# Fitting a minibinder to a VapC toxin from Nitrospira

A tryptophan, with its broad indole ring, is the landmark of this site, a mostly helical surface where hydrophobic side chains sit among charged ones. The target is a type II toxin-antitoxin system VapC family toxin from Nitrospira, possibly a single domain of it, and the binder has 85 residues. Every structure and outcome here is a prediction, with no measured affinity behind it.

Target sequence: MTGLDTKVLVRYLVQDAPAKSKAATQLIEKQCSQENPGFLNHLVLCETLWILEGCYRQTKETLVKTIEHVLRVAQLRVEDPQLVWQALDDYRKSRADFADHLLSRMNGGHDCTTTVTFDRDAGKSPGFSLLQ

Starting binder: MEEIMRKLEETVRRLKEAAERGVRLVPYDAYEEFMDVLSPEERREFRRMLGDKEAKREIYRVFREYPEFLESKGLFNLAAAFANQ

A model of the two together, with the target as the first chain:
């Protein structure tokens, strides 16, 4: 199993740097497999989203579709994909960032009954408690 | 924060000038140019700033001037950048 960093994933998704994007696609689609997948941890997912949002001006709708796509690629394995699907559903219903919802779901997996936050958007979602 | 934002603004200005001379970067490579001018301590502060909604909004606003500049000159098309579908 091969860990993939953010740059490899971004080259694969965006395809704007022909040689590097071709190399990333060859790695993922021809060298990775369901039996020997490319591994994506939560840090890489979150970093990828802020690059797509900040550098490439992608909308929330596109960010959601991107995570869904990554979760469905047979050659890729995402760290704890159930948490990622849950955070994605939370993200659709909220003005808070995807990373906030992933944080809350990860804390719930460690028997936290709530996650305390100063962020008013996150504090409106189940799983958070606002600290004022 | 002021020093990191100053370095971001300077990097964006430098990249726009280079693009006028025909030396342009795709947005992720431009972001890496910015990261390269930060010390290890400044990189840690920058990552903390990305966790603060207001600071992140300012970072995005300033950095996006570069891809927007490229688009205004016909040098980059954000809508055409996604092809892995």
């Amino acid at each position: 199993m091969t860990g993939l960093d953010t740059k490899v994933l971004v080259r694969y998704l965006v395809q704007d740097a022909p040689a590097k994007s071709k190399a990333a696609t060859q790695l993922i689609e021809k060298q990775c497999s369901q039996e020997n997948p490319g591994f994506l941890n939560h840090l890489v997912l979150c970093e990828t989203l802020w690059i797509l949002e900040g550098c490439y001006r992608q909308t929330k709708e596109t960010l959601v579709k991107t995570i869904e796509h990554v979760l469905r690629v047979a050659q890729l394995r995402v760290e704890d994909p159930q948490l990622v699907w849950q955070a994605l559903d939370d993200y659709r219903k909220s003005r808070a960032d995807f990373a906030d919802h992933l944080l809350s779901r990860m804390n719930g997996g460690h028997d936290c009954t709530t996650t305390v936050t100063f962020d008013r958007d996150a504090g409106k979602s189940p799983g958070f408690s606002l600290l004022q | 924060m002021e020093e990191i934002m100053r370095k971001l603004e300077e990097t964006v200005r430098r990249l726009k000038e280079a693009a006028e001379r025909g030396v342009r970067l795709v947005p992720y490579d431009a972001y890496e140019e910015f990261m390269d001018v930060l010390s290890p301590e400044e990189r840690r502060e920058f990552r903390r700033m990305l966790g603060d909604k207001e600071a992140k909004r300012e970072i995005y606003r300033v950095f996006r001037e570069y891809p927007e500049f490229l688009e205004s000159k016909g040098l980059f098309n954000l809508a055409a950048a996604f092809a892995n579908q």

Each mutant is made from the best design so far, the incumbent, and compared with it.

## 1. What follows from changing binder Leu50 to Val?

Result: The predicted ranking is essentially unchanged, and the incumbent stays. Both side chains, in helix 3, rest against the target's Trp50, so the shorter one appears to serve equally well.

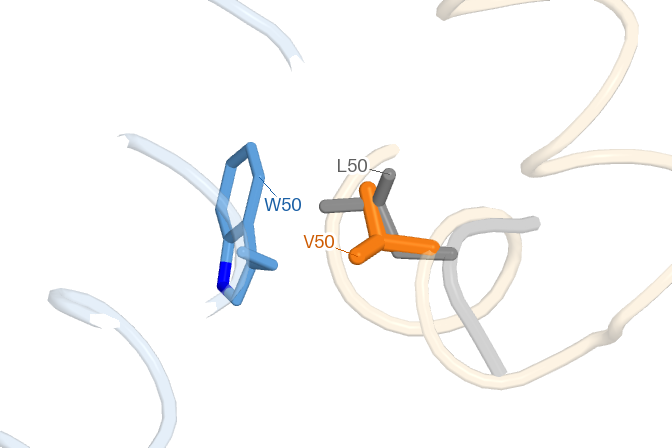
Leu50 to Val beside target Trp50, with the old side chain gray, the new one orange and target residues blue. These views use one predicted model apiece and draw its polar contacts as dashes; the text follows the consensus of the predictions, so the two can differ.

## 2. How does Asp29 to Trp with Ala81 to Thr fare?

Result: The mutant ranks far worse and cannot be placed reliably on the target. In the incumbent, Asp29 of helix 2 forms salt bridges with target Lys7 and Arg11, while loop residue Ala81 only grazes target Val14, Gln15 and Asp16. A bulky, neutral ring beside basic residues is a plausible cause, though the changes are not separated.

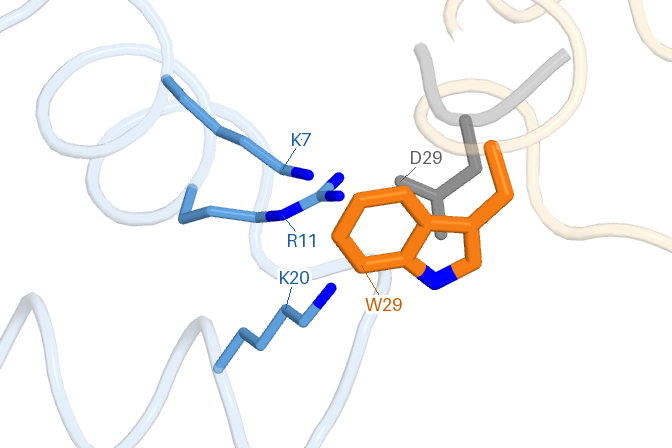
Asp29 to Trp, with target Lys7, Arg11 and Lys20.

## 3. What about Lys56 to Gln with Asn84 to His?

Result: The predicted loss is large, and no dependable binding pose emerges. The binder's Lys56, in helix 4, pairs with target Asp97, a salt bridge that neutral glutamine cannot make. Asn84, near the binder's end, has only glancing contact with target Tyr12, Leu13 and Gln15. Either change could contribute.

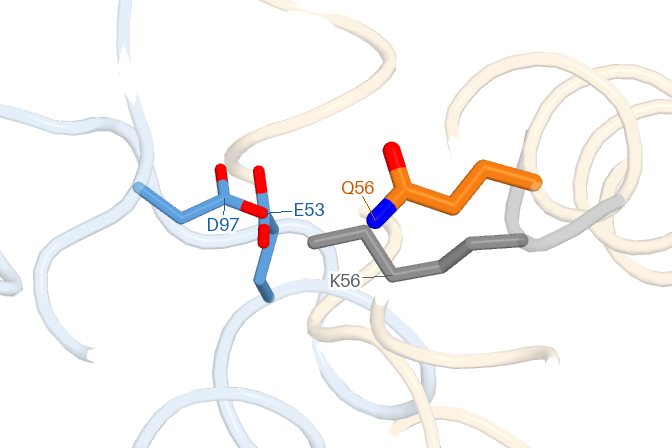
Lys56 to Gln, with target Glu53 and Asp97.

## 4. What comes of Val26 to Arg with Asn84 to Leu?

Result: By the score this mutant is far inferior, and its placement is uncertain. Val26, in the loop before helix 2, lies against target Asp16. Arginine might seem a natural partner for that acid, but it is much longer and may not fit. Position 84 changes too, so the cause remains open.

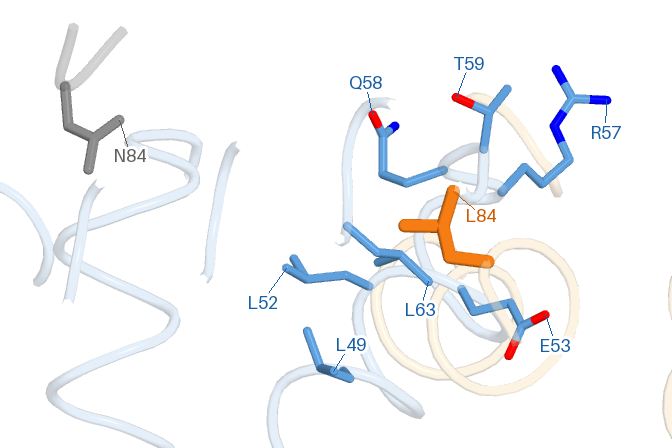
Asn84 to Leu, with target residues including Leu52, Arg57 and Gln58.

## 5. What does Glu71 to Trp do?

Result: The modelled interface deteriorates sharply, leaving no trustworthy pose. Glu71, in helix 4, forms a salt bridge with target Arg57. Tryptophan removes the charge and adds considerable bulk, and this mutant cannot tell those effects apart.

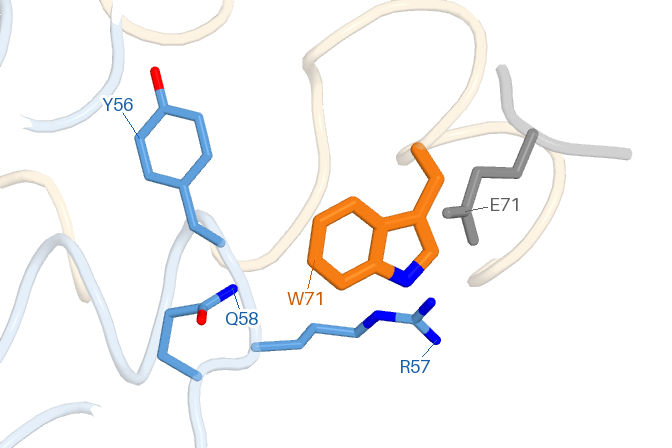
Glu71 to Trp, with target Tyr56, Arg57 and Gln58.

## 6. How does Tyr60 to Phe with Arg64 to Gly compare?

Result: The mutant ranks better and becomes the incumbent. Both positions lie in helix 4. Tyr60 hydrogen-bonds to target Glu53 and the backbone of Trp50; Phe60 gives up those bonds, keeps the packing on Glu53 and Gly54, and adds packing on Trp50. Arg64 bonds to the backbone of target Glu53 and Gly54 and leans on Gly54 and Arg57, whereas Gly64 hardly reaches the target.

Elsewhere, binder Tyr31 gains contact with target Ile51. Target Arg57 now meets binder Pro67 and parts from Leu78 and Glu71, so the Glu71 salt bridge appears dispensable. Nonpolar packing may suit this patch, and removing an arginine beside Arg57 may ease repulsion, but the credit belongs to the pair.

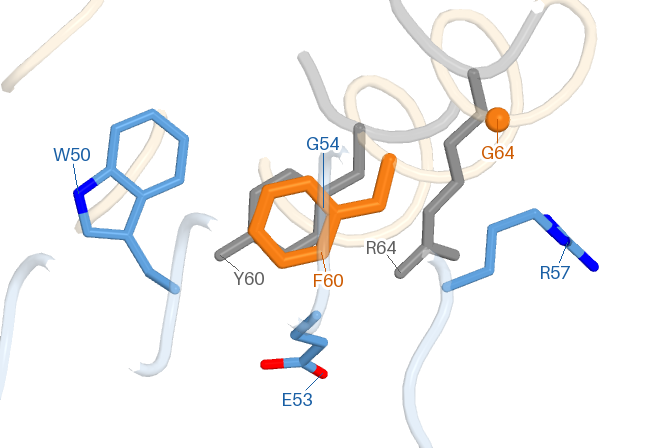
Tyr60 to Phe and Arg64 to Gly, with target Trp50, Glu53, Gly54 and Arg57.

## 7. What happens with Phe82 to Leu?

Result: The score sees little difference, and the incumbent is retained. From the binder's final loop, Phe82 touches target Val14, Leu52, Tyr56 and Gln58. Leucine keeps only Val14 and Gln58, suggesting that the ring's extra reach adds little.

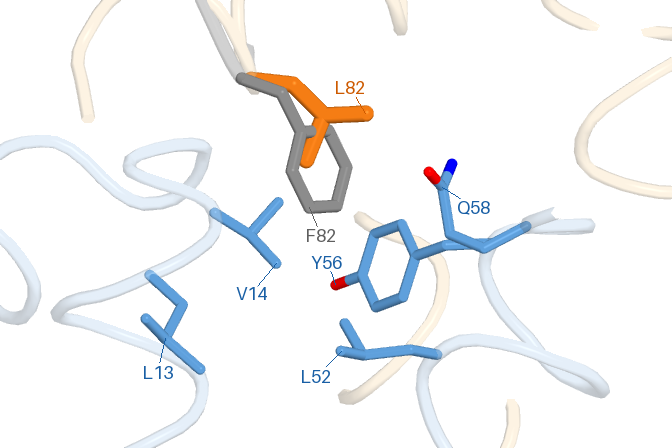
Phe82 to Leu, with target Val14, Leu52, Tyr56 and Gln58.

## 8. Where does Tyr31 to Glu with Glu32 to Met lead?

Result: A large predicted loss follows, with no reliable docking. In helix 2, Tyr31 covers target Trp50, Ile51 and Cys55, and Glu32 pairs with target Lys7. The mutant brings a charge to a hydrophobic patch while removing one from a salt bridge, and either could be costly.

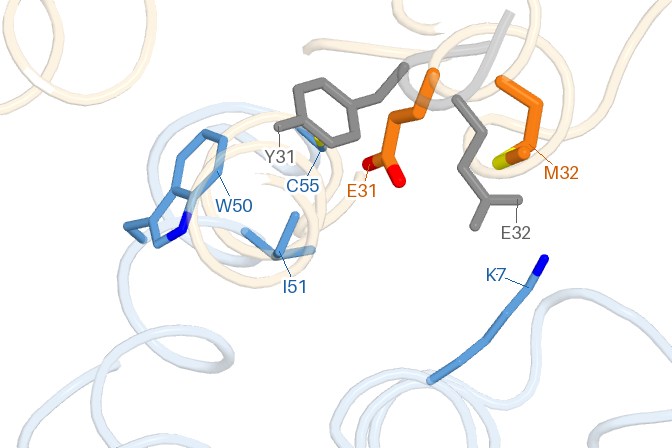
Tyr31 to Glu and Glu32 to Met, with target Lys7, Trp50, Ile51 and Cys55.

## 9. What is the effect of Phe76 to Leu?

Result: The modelled interface improves, and Leu76 is carried forward. Phe76, in a loop, lies against target Asp16 and Tyr56, while leucine merely brushes Asp16. Meanwhile binder Val26 gains contact with target Ala17, and binder Lys53 a salt bridge to target Asp119. The smaller residue may let the binder settle differently, although its own contacts do not explain the gain.

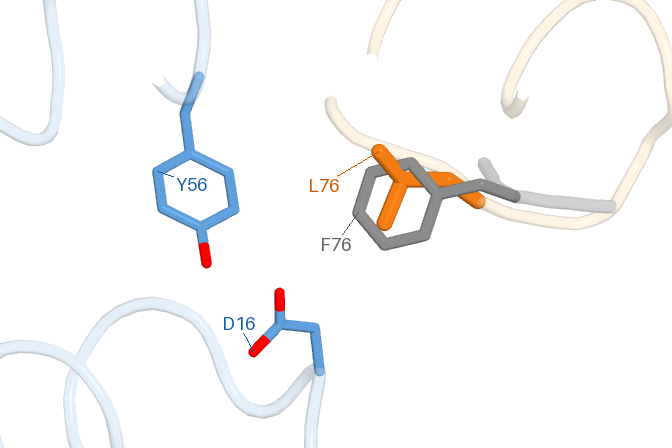
Phe76 to Leu, with target Asp16 and Tyr56.

## 10. How does Pro67 to Leu rank?

Result: It is about level by the score, so proline stays. Pro67, in helix 4, touches target Arg57, and leucine reaches Tyr56 as well. Binder Tyr31 gains a hydrogen bond to target Glu47, and binder Phe46 and Phe63 meet target Trp50. However, binder Val26, Tyr28 and Asp29 lose touch with target Ala17, Thr6 and Lys7, respectively. These shifts may cancel out.

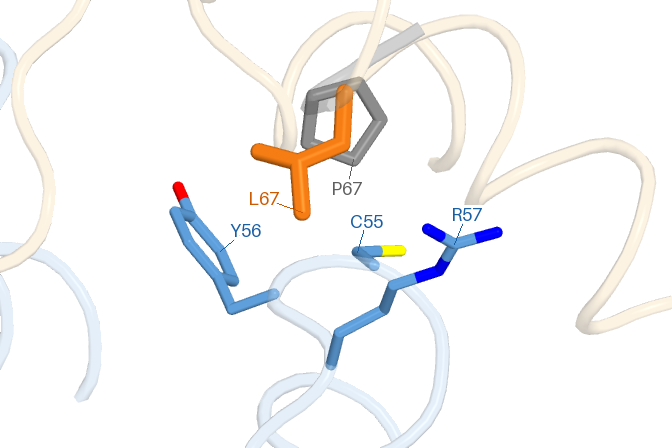
Pro67 to Leu, with target Cys55, Tyr56 and Arg57.

## 11. What results from Tyr31 to Trp with Arg47 to Tyr?

Result: The pair is superior by the score and takes over as incumbent. Trp31 keeps the tyrosine's packing on target Trp50, Ile51 and Cys55, and adds packing and a hydrogen bond with target Glu47. In helix 3, Arg47 has no lasting target contact, but Tyr47 bonds to the same glutamate and rests on Trp50.

Binder Lys56 also gains a salt bridge to target Glu53, and Phe82 meets target Tyr56, while the contacts with target Ala17, Thr6 and Lys7 lost in mutant 10 go here too. Both new rings offer a flat face and a hydrogen-bond donor, which plausibly suits a tryptophan beside an acid. Their separate shares are unknown.

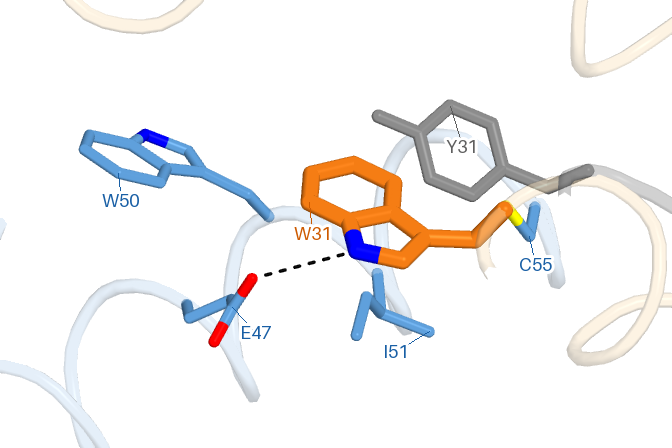
Tyr31 to Trp, with target Glu47, Trp50, Ile51 and Cys55.

## 12. What about Val26 to Asn with Tyr28 to Asn?

Result: The ranking falls steeply, and the pose becomes uncertain. Tyr28, in helix 2, spans target Lys7, Val10, Arg11, Ile51 and Tyr56, with a backbone hydrogen bond to Tyr56. Small, polar asparagine is unlikely to cover that surface. Val26, next to target Asp16, may also matter, since both mutants that replace it fare badly.

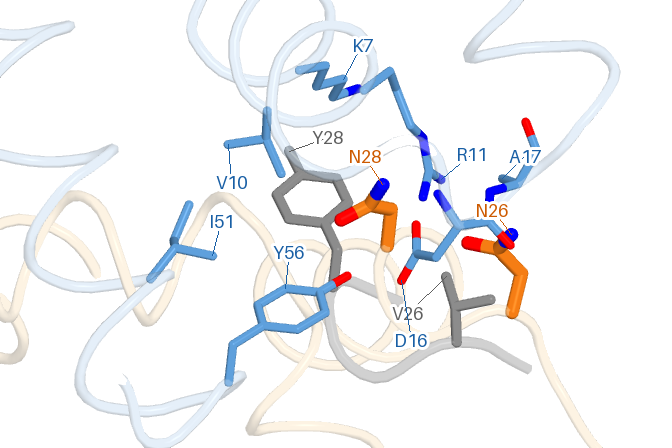
Tyr28 to Asn and Val26 to Asn, with target residues including Val10, Asp16, Ile51 and Tyr56.

## 13. What follows from Phe60 to Lys?

Result: This mutant is far inferior by the score. Lysine stays against target Glu53 and forms a salt bridge with it, but loses phenylalanine's packing on Trp50 and Gly54. A ring covering this stretch of target helix seems worth more than the added charge pair.

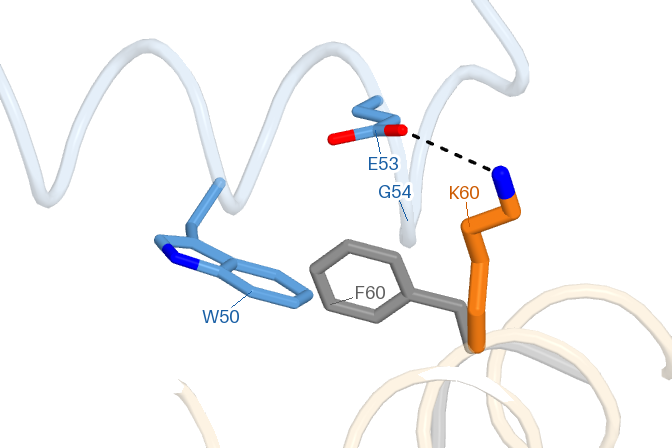
Phe60 to Lys, with target Trp50, Glu53 and Gly54.

## 14. How does Phe63 to Trp fare?

Result: The modelled interface deteriorates greatly. In helix 4, tryptophan keeps phenylalanine's contact with target Cys55 and adds a hydrogen bond to its backbone. Binder Val26, Leu76 and Phe82 also pick up target Ala17, Asp16 and Thr62, respectively. Yet binder Trp31 loses its packing on target Glu47 and Ile51, and Tyr47 its bond to Glu47. The larger ring probably disturbs the neighboring aromatics.

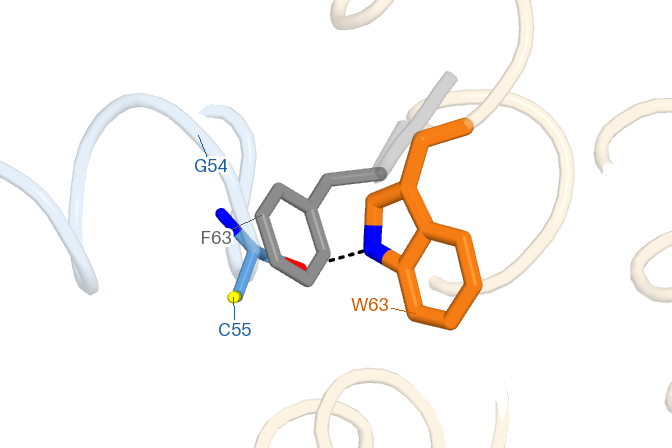
Phe63 to Trp, with target Gly54 and Cys55.

## 15. What does Phe82 to Leu do in the present incumbent?

Result: The predicted standing hardly moves, and phenylalanine remains. Leucine keeps only target Gln58, giving up Val14, Leu52 and Tyr56. As in mutant 7, this loop contact seems tolerant of a smaller hydrophobic residue.

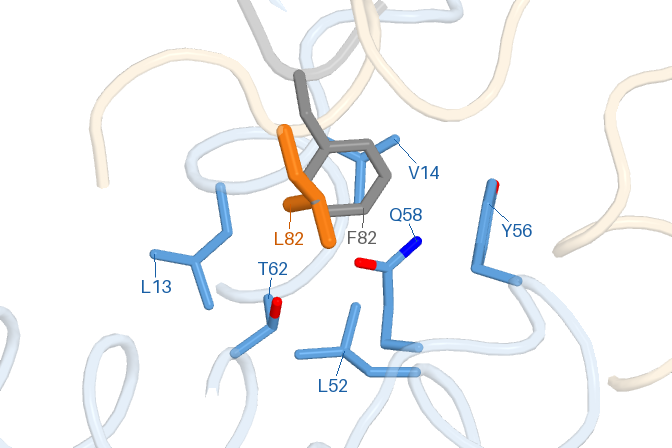
Phe82 to Leu, with target residues including Val14, Leu52, Tyr56 and Gln58.

## 16. What comes of Tyr47 to Asn with Phe63 to Ile?

Result: It ranks far worse, without a credible pose. The changes remove the binder ring that meets target Glu47 and Trp50, along with the one on target Cys55. Shorter side chains may leave gaps at both places, but neither is tested alone.

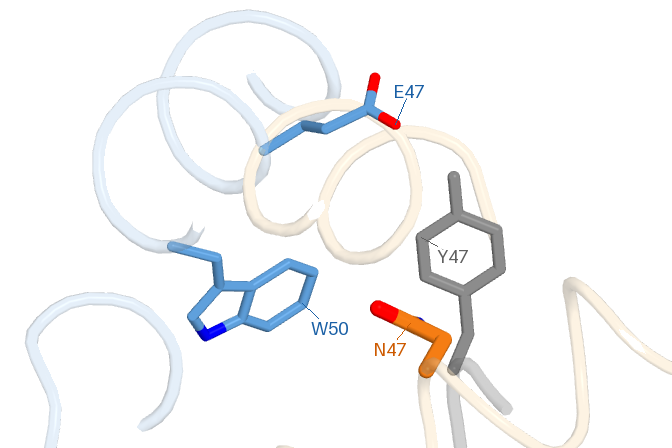
Tyr47 to Asn, with target Glu47 and Trp50.

## 17. What happens with Phe63 to Arg?

Result: The predicted loss is severe, and the binder cannot be confidently positioned. A long, charged side chain replaces the ring against target Cys55. Together with mutant 14, this suggests that the position needs both nonpolar character and a close match in size.

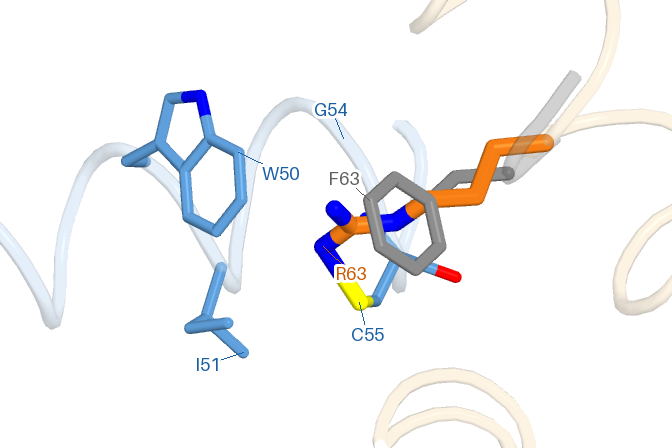
Phe63 to Arg, with target Trp50, Ile51, Gly54 and Cys55.

## 18. How does Trp31 to Arg with Phe82 to Tyr compare?

Result: The mutant ranks far below the incumbent and yields no reliable pose. Arginine could in principle pair with target Glu47, but would poorly replace the indole against Trp50, Ile51 and Cys55. Tyr82 brings a hydroxyl toward target Val14 and Leu52. Position 31 is the likelier culprit, though tolerance of leucine at 82 does not clear tyrosine.

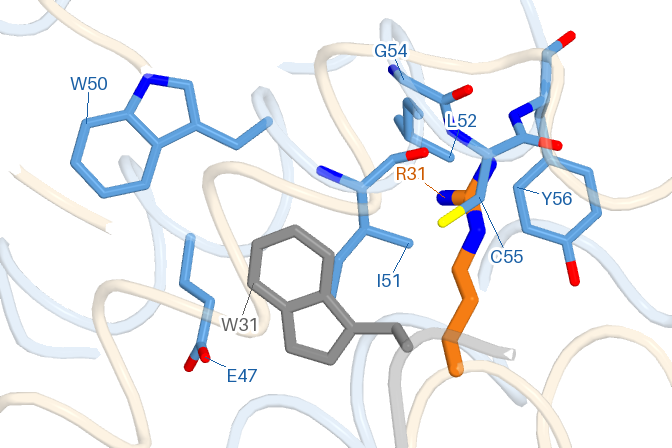
Trp31 to Arg, with target residues including Glu47, Trp50, Ile51 and Cys55.

## 19. What does Pro67 to Leu do in the present incumbent?

Result: There is a predicted gain, and the mutant becomes the incumbent. Leucine again extends proline's contact with target Arg57 to Tyr56. Binder Glu32 gains a salt bridge to target Arg11, Tyr47 packs against target Glu47, and Ala81 meets target Val14, while Phe82 leaves Tyr56. The same change is neutral in mutant 10, so its value seems to depend on Trp31, Tyr47 or both.

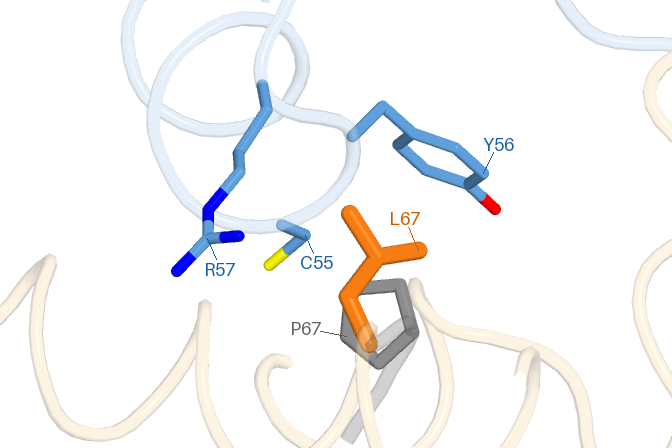
Pro67 to Leu, with target Cys55, Tyr56 and Arg57.

## The final design

Mutant 19 is the best overall, ranking far better than the start with a confidently predicted interface. It carries Tyr31 to Trp, Arg47 to Tyr, Tyr60 to Phe, Arg64 to Gly, Pro67 to Leu and Phe76 to Leu.

Final binder: MEEIMRKLEETVRRLKEAAERGVRLVPYDAWEEFMDVLSPEERREFYRMLGDKEAKREIFRVFGEYLEFLESKGLLNLAAAFANQ

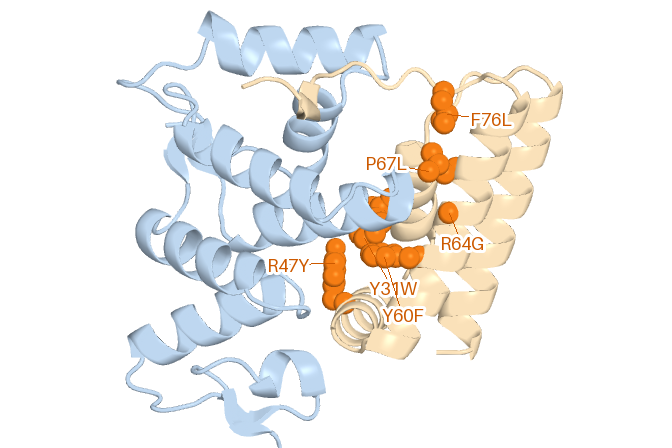
The final complex, with the target pale blue, the binder pale orange and side chains that differ from the start as orange spheres.

## What does this target want from a binder?

The predictions favor aromatic cover for the target helix running from Glu47 to Tyr56. Binder Trp31 and Tyr47 combine packing on target Trp50 with hydrogen bonds to Glu47. Phe60 covers target Trp50, Glu53 and Gly54, Phe63 fits against Cys55, and Tyr28 stretches from Lys7 to Tyr56. Around these rings, the favored residues are leucine at 67 and 76, and glycine at 64 alongside Phe60. Positions 50 and 82 tolerate somewhat smaller hydrophobic side chains.

At the edges, the best model keeps complementary charges: binder Asp29 and Glu32 by target Lys7 and Arg11, Glu68 by Arg57, and Lys53 and Lys56 by Asp121, Glu53 and Asp97. None of these is tested alone.

The predictions argue against lysine at 60, arginine or tryptophan at 63, and tryptophan at 71. Paired changes also counsel against charge at 31, small polar residues at 28 or 47, and replacing Val26. A new salt bridge or hydrogen bond is not predicted to pay when it costs the aromatic packing around the target's Trp50.